How does a protein grip a surface where lysines and aspartates lie beside an exposed phenylalanine? The charged groups are comfortable in water and need good partners if they are to be covered, while the aromatic ring suits nonpolar company. This is the problem that a patch of loops and helix on carbonic anhydrase poses for a nanobody. All structures and binding changes described here are a computational model's predictions, not observations.

Target sequence: MKDAKFAVAVNCMDGRVQVPVINFLKEKYGVDYVDMITEPGPDKILAENRSSSAADSIRKRVEISITKHFSKLIAVVAHYDCAGNPVDREIHIKHLHAAVETVKSWGFDADVIGLWVDDKWQVHEVIGIR

Starting nanobody: DVQLVESGGGLVQAGGSLRLSCAASGFTFGVYPMYWGRQAPGKGREWVSGINPDGSSTAYASSVKGRFTISRDNAKNTLYLQMNNLKPEDTALYYCARIDIDDTGPSDRYWGQGTQVTVSS

Predicted complex (target, then binder):
């Protein structure tokens, strides 16, 4: 019997980007489930506020996914029209790069990728596995 | 009743190796994820390594990755931890624990009494 495979996504709480991110991870990475950790504008939080209580809460919830569900993939998500980070795509991508580096700095035994959800709610992998 | 009994601890010089065992009874061992944890004197518990039910996925704390190897033998209901290149900071009481998939809280209610590992310099 094959055990279920998990990924974890650090995503915005925006309802428009939950299912698109889940479907992308299931289809491209073959996972069965996605642990979803939400904050408003997590790309900004992890890029600019990495020492905040919000960032620490995200780290702790990622740790649960890795240690209890054996997630081997962490996706950091930025998206079009984000109320928690109301900037254009160019700034979102810069924040996403910095956020991915913050998550990598936590040293978890997992790969870290960066996803962008566009104005048609399609998911693009803008930072991939090295 | 669920029982987990650790063994294989002892005193070892830095750079040495030990293999810990965890004998499980009272439940269907092969359908549960398992992990090893440790607790040094006066410190909180530290998660060390985990393994999924069929053994195909493992995870390690950064402090032990590359030195420790978790494995399981489901036919013998036994979990293992191979510890190589031991350091004084690895000194701790080591325990195994069962992960309940339906447990969303911080509780890891089923864990053993532990086996002491002491690494001398």
């Amino acid at each position: 019997m094959k055990d279920a495979k998990f990924a974890v996504a650090v995503n915005c709480m925006d309802g428009r980007v939950q299912v698109p991110v889940i479907n992308f991870l299931k289809e491209k990475y073959g996972v069965d489930y996605v642990d979803m950790i939400t904050e408003p504008g997590p790309d900004k939080i992890l890029a600019e506020n990495r020492s905040s209580s919000a960032a620490d809460s995200i780290r702790k919830r990622v740790e649960i996914s890795i240690t209890k569900h054996f997630s081997k993939l962490i996706a950091v998500v930025a998206h079009y029209d984000c109320a928690g980070n109301p900037v254009d795509r160019e700034i979102h991508i810069k924040h996403l790069h910095a956020a991915v580096e913050t998550v990598k700095s936590w040293g978890f035994d997992a790969d870290v990728i960066g996803l962008w959800v566009d104005d048609k709610w399609q998911v693009h992998e803008v930072i991939g596995i090295r | 009743d669920v029982q987990l009994v650790e063994s294989g601890g002892g005193l070892v010089q830095a750079g040495g190796s030990l293999r810990l065992s965890c004998a499980a009874s009272g439940f269907t061992f092969g359908v549960y994820p398992m992990y090893w944890g440790r607790q040094a004197p006066g410190k909180g518990r530290e998660w060390v390594s985990g393994i999924n039910p069929d053994g195909s996925s493992t995870a390690y704390a950064s402090s032990v990755k590359g030195r420790f190897t978790i494995s399981r033998d489901n036919a013998k209901n036994t979990l293992y931890l191979q510890m190589n290149n031991l350091k004084p900071e690895d000194t701790a009481l080591y325990y195994c624990a069962r992960i309940d998939i339906d447990d969303t809280g911080p509780s890891d209610r089923y864990w053993g009494q532990g086996t002491q590992v002491t690494v001398s310099s």

Residues are numbered sequentially along each chain, not by an antibody scheme, and CDR1, CDR2 and CDR3 are the binder's variable loops. The starting design, which has no reliable predicted pose, is the first running best.

Round 1 combines P33W in CDR1 with A59L in CDR2, and predicted binding is reduced. Both mutations add hydrophobic bulk, and the first also removes proline's restraint on the backbone. Neither design is placed reliably on the target, so contacts cannot explain the result.

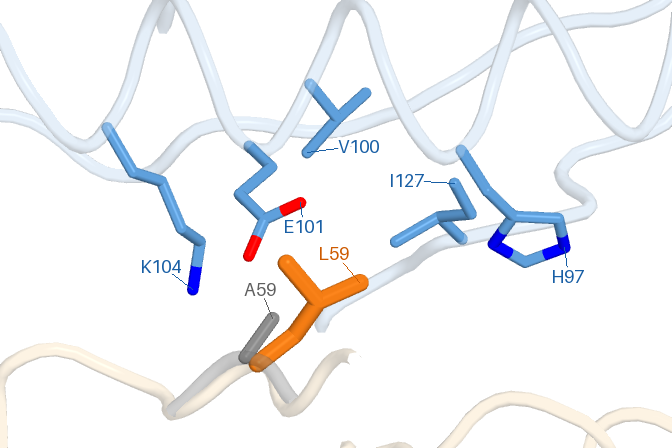
A59L is shown with target His97, Val100, Glu101, Lys104 and Ile127, with the old side chain gray, the new one orange and target residues blue. Dashes in these pictures mark polar contacts in a single prediction; the description keeps to bonds found in a majority of the models.

Round 2 makes M34L in CDR1 and D54E in CDR2, and the variant scores below the start. These are conservative mutations: position 34 stays hydrophobic, and position 54 keeps its negative charge on a longer arm. The pose is again uncertain, leaving the cause open.

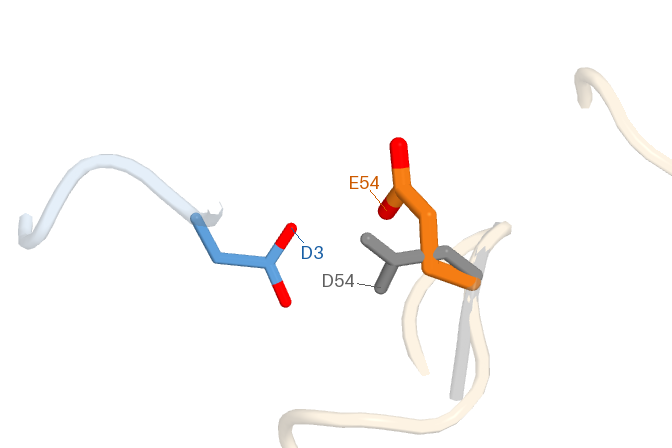
D54E is shown with target Asp3.

Round 3 pairs D54R with A59V, both in CDR2, and predicted binding is improved. A defined pose now emerges. The binder's Arg54 rests against target Asp3 and forms a salt bridge with it, while its Val59 meets the nonpolar side chains of target Ile66 and Phe70. Removing a negative charge near Asp3 and adding hydrophobic contact could each help, but their effects cannot be separated. Both mutations are carried forward.

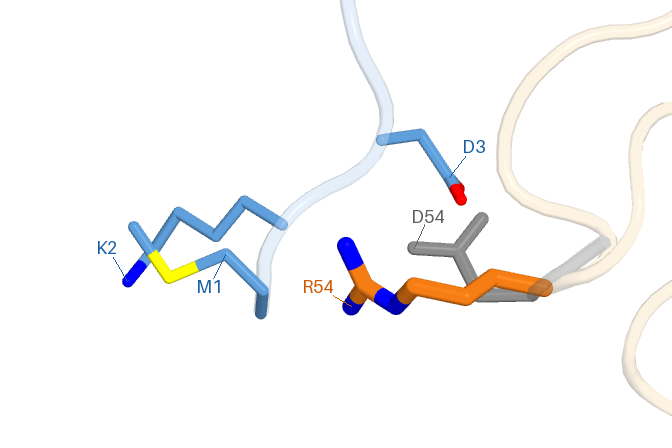
D54R is shown with target Met1, Lys2 and Asp3.

Round 4 tries I99L in CDR3, which is disfavored by the calculation. The binder's Ile99 lies against target Lys68, whose long hydrocarbon stem offers a nonpolar surface. With leucine, the pose becomes uncertain. Since the two residues are isomers, the position of the branch probably matters here.

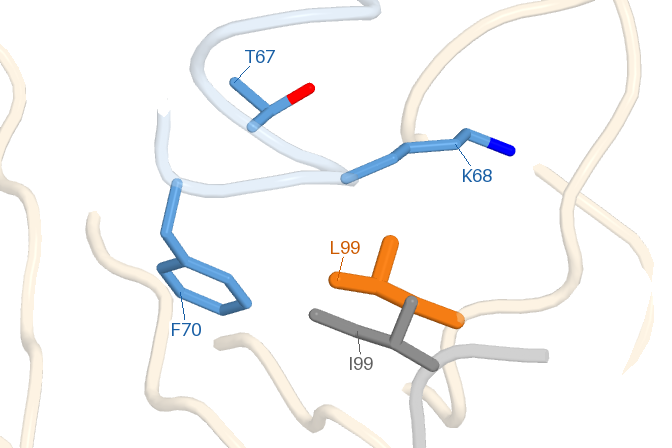
I99L is shown with target Thr67, Lys68 and Phe70.

Round 5 introduces N52Y and V59R in CDR2, and the pair is predicted to be damaging. In the running best, Asn52 hydrogen-bonds to target Asp3 and joins Val59 in contacting target Phe70. The variant has no dependable pose. Tyrosine may be too bulky to replace the small amide, or arginine may suit valine's nonpolar surroundings poorly.

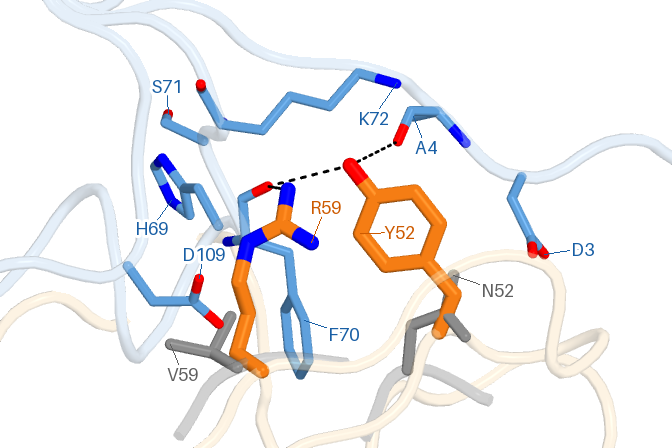
N52Y and V59R are shown with target residues including Asp3, Phe70, Lys72 and Asp109.

Round 6 makes G50A and S57P in CDR2, and predicted binding is greatly reduced. The binder's Gly50 only grazes target Phe70, and its Ser57 only brushes target Phe70 and Lys72, yet the variant cannot be placed with confidence. The cause may lie in the loop itself, since both mutations restrict the shapes its backbone can adopt.

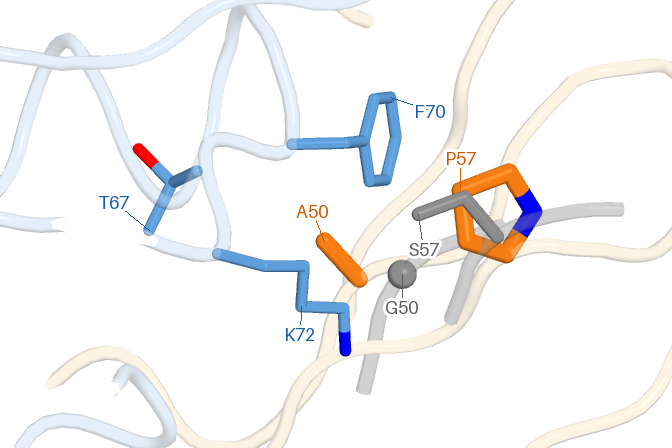
G50A and S57P are shown with target Thr67, Phe70 and Lys72.

Round 7 brings T58D in CDR2 and T104D in CDR3, and predicted binding is essentially unchanged. Binder residue 58 keeps its hydrogen bond to target Lys72, which is understandable because the bond uses the backbone. Binder residue 104 gives up only a faint contact with target Lys68. The pair appears tolerated but is not carried forward.

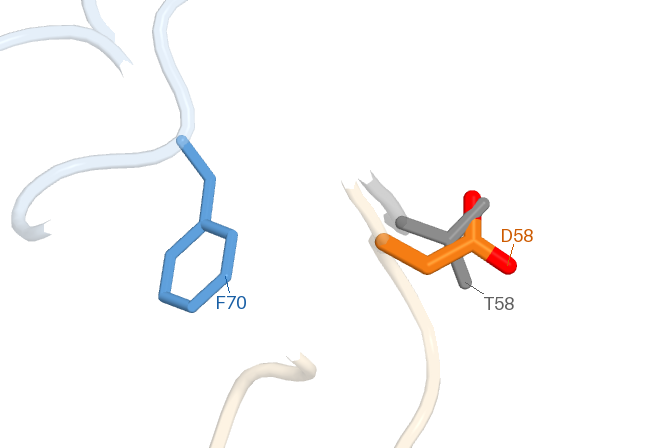
T58D is shown with target Phe70.

Round 8 tests R54K and S57K in CDR2, and the variant scores far below the running best. Arg54's salt bridge to target Asp3 gives way to an uncertain pose, although lysine preserves the charge. One possibility is that the binder's new Lys57 is repelled by target Lys72, but neither mutation is tested alone.

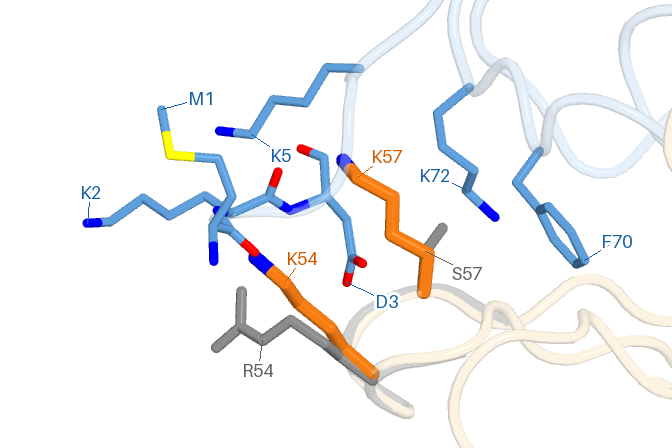
R54K and S57K are shown with target residues including Lys2, Asp3, Phe70 and Lys72.

Round 9 combines V59Y in CDR2 with D100N in CDR3, and the calculation strongly disfavors them. No reliable pose remains. Tyrosine might crowd the place where valine meets target Ile66 and Phe70. The binder's Asp100 has only marginal contact with target Lys68, but neutralizing it could remove a longer-range attraction.

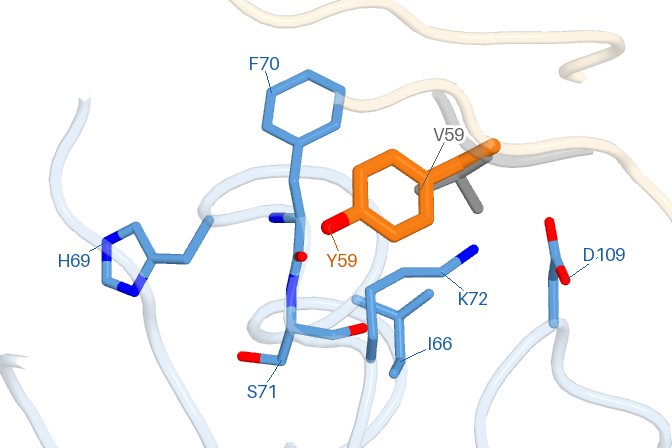
V59Y is shown with target residues including Ile66, Phe70, Lys72 and Asp109.

Round 10 makes V31D in CDR1 and P53S in CDR2, and predicted binding is greatly improved. The binder's Val31 has no steady partner, whereas Asp31 forms a salt bridge with target Lys2. Its Pro53 hardly reaches target Asp3, whereas Ser53 lies against target Lys2 and hydrogen-bonds to Asp3 through both backbone and side chain. Serine offers a hydroxyl and a backbone NH, both of which proline lacks.

The neighboring binder residues adjust too. Arg54 gains a backbone hydrogen bond to target Asp3, Asn52 trades its hydrogen bond to that residue for packing, and Ser56 loses its bond to it. Both mutations join the running best, although this round cannot divide the credit between them.

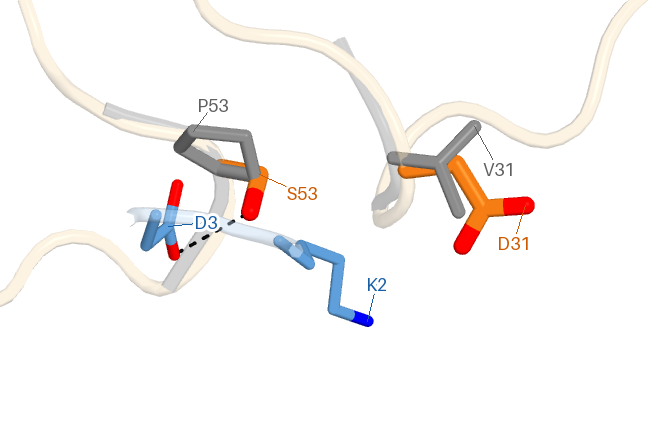
V31D and P53S are shown with target Lys2 and Asp3.

Round 11 pairs Y35R in CDR1 with V59T in CDR2, and the combination is predicted to be very damaging. The binder's Val59 now contacts target Phe70 and Asp109, and threonine would put a hydroxyl in place of one of its methyl groups. The binder's Tyr35 has no steady target contact but may support the loops. With the variant's pose uncertain, either mutation could be responsible.

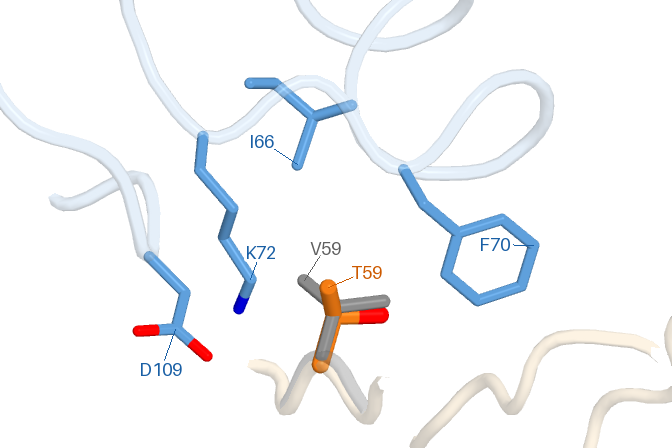
V59T is shown with target Ile66, Phe70, Lys72 and Asp109.

Round 12 tries S53H in CDR2, and predicted binding is sharply reduced. Histidine only skims target Asp3, losing serine's hydrogen bonds and its contact with target Lys2. The binder's Asn52 also stops packing against Asp3, and its Arg54 loses the backbone bond there. New hydrogen bonds, from Arg54 to the backbone of target Met1 and from binder Ser56 to Asp3, evidently do not compensate. The ring seems too large for this closely fitted turn.

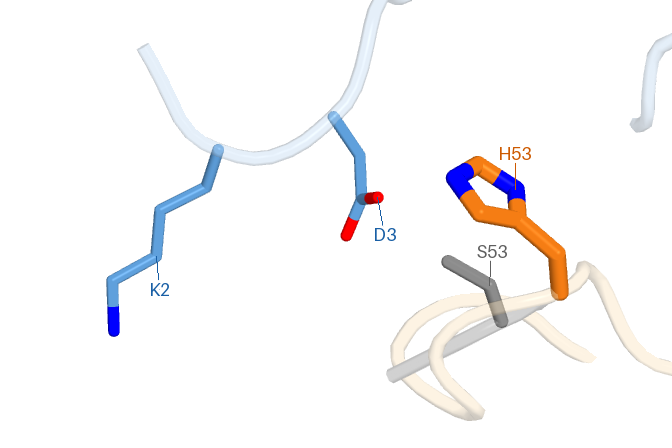
S53H is shown with target Lys2 and Asp3.

Round 13 introduces N52D in CDR2 and I99H in CDR3, and the result scores far below the running best. Both positions keep their packing partners, and His99 even adds a hydrogen bond to the backbone of target Thr67. However, the binder's Asp52 puts a negative charge close to target Asp3. That repulsion is a plausible cause, though a polar ring against target Lys68 and Phe70 may also carry a cost.

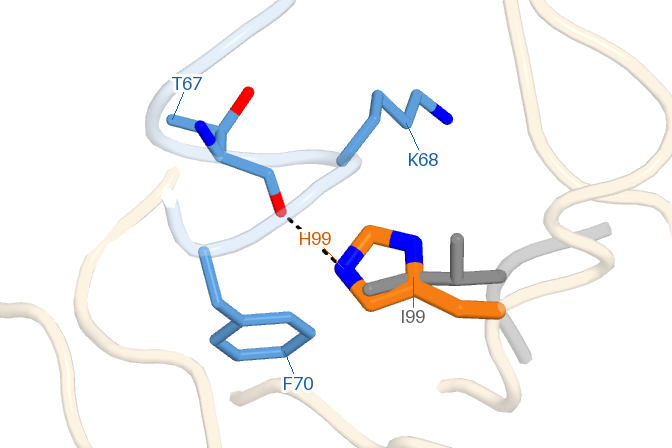
I99H is shown with target Thr67, Lys68 and Phe70.

Round 14 makes R54S in CDR2, which is favored by the calculation. The backbone hydrogen bond to target Asp3 stays, and a side-chain hydrogen bond replaces the salt bridge. Positive charge is therefore not required at position 54 in this setting. A short hydroxyl may serve the carboxylate at less cost than a long, flexible arginine that must be held still. Ser54 is carried forward.

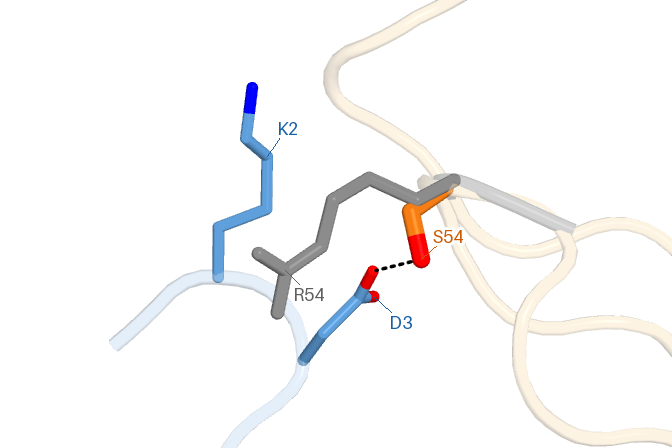
R54S is shown with target Lys2 and Asp3.

Round 15 tests S53P, restoring the starting CDR2 residue, and predicted binding is reduced. Proline still contacts target Lys2 but cannot donate serine's hydrogen bonds to target Asp3, which probably explains the loss. This single mutation indicates that Ser53 contributes in its own right, and it stays.

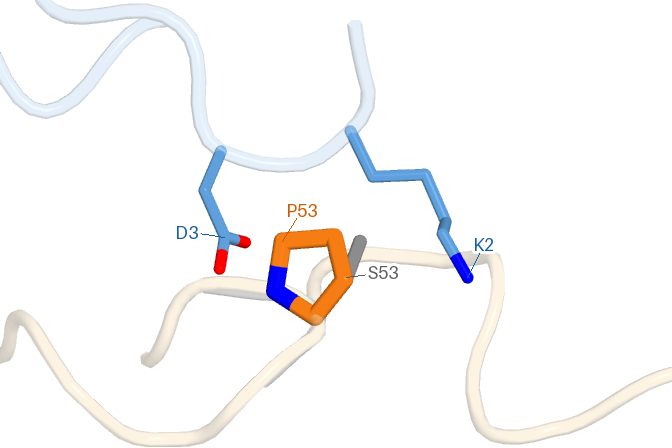
S53P is shown with target Lys2 and Asp3.

The best design overall comes from round 14. It carries V31D, P53S, D54S and A59V, scores far above the start, and has a confidently predicted interface.

Final nanobody: DVQLVESGGGLVQAGGSLRLSCAASGFTFGDYPMYWGRQAPGKGREWVSGINSSGSSTVYASSVKGRFTISRDNAKNTLYLQMNNLKPEDTALYYCARIDIDDTGPSDRYWGQGTQVTVSS

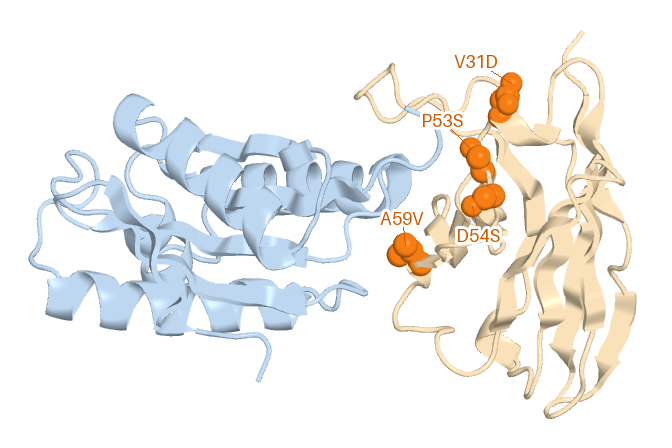
The whole final complex is shown with the target pale blue, the binder pale orange and the side chains that differ from the start as orange spheres.

The predictions favor a binder that meets the target's Lys2 and Asp3 with compact polar groups. Serines at binder positions 53 and 54, bonding to Asp3 through backbone and side chain, have the clearest support. Beside them sit a neutral Asn52 and an Asp31 that pairs with Lys2, although neither is tested alone. Around target Phe70, the favored design presents the nonpolar Pro33, Val59 and Ile99, with isoleucine preferred to leucine at 99.

The rest of the modelled interface relies largely on the binder's backbone, with hydrogen bonds from Thr58 to target Lys72, Tyr60 to target Asp109, Ile101 to target His69, and Asp103 and Gly105 to target Lys68. In the framework, Trp47 lies against target Thr67, and Lys65 forms a salt bridge with target Asp109.

The calculations argue directly against histidine or proline at binder position 53. Less certainly, because the evidence comes from paired mutations, they discourage acidic residues at 52 or 54, large or polar replacements for Val59, and proline or lysine at 57.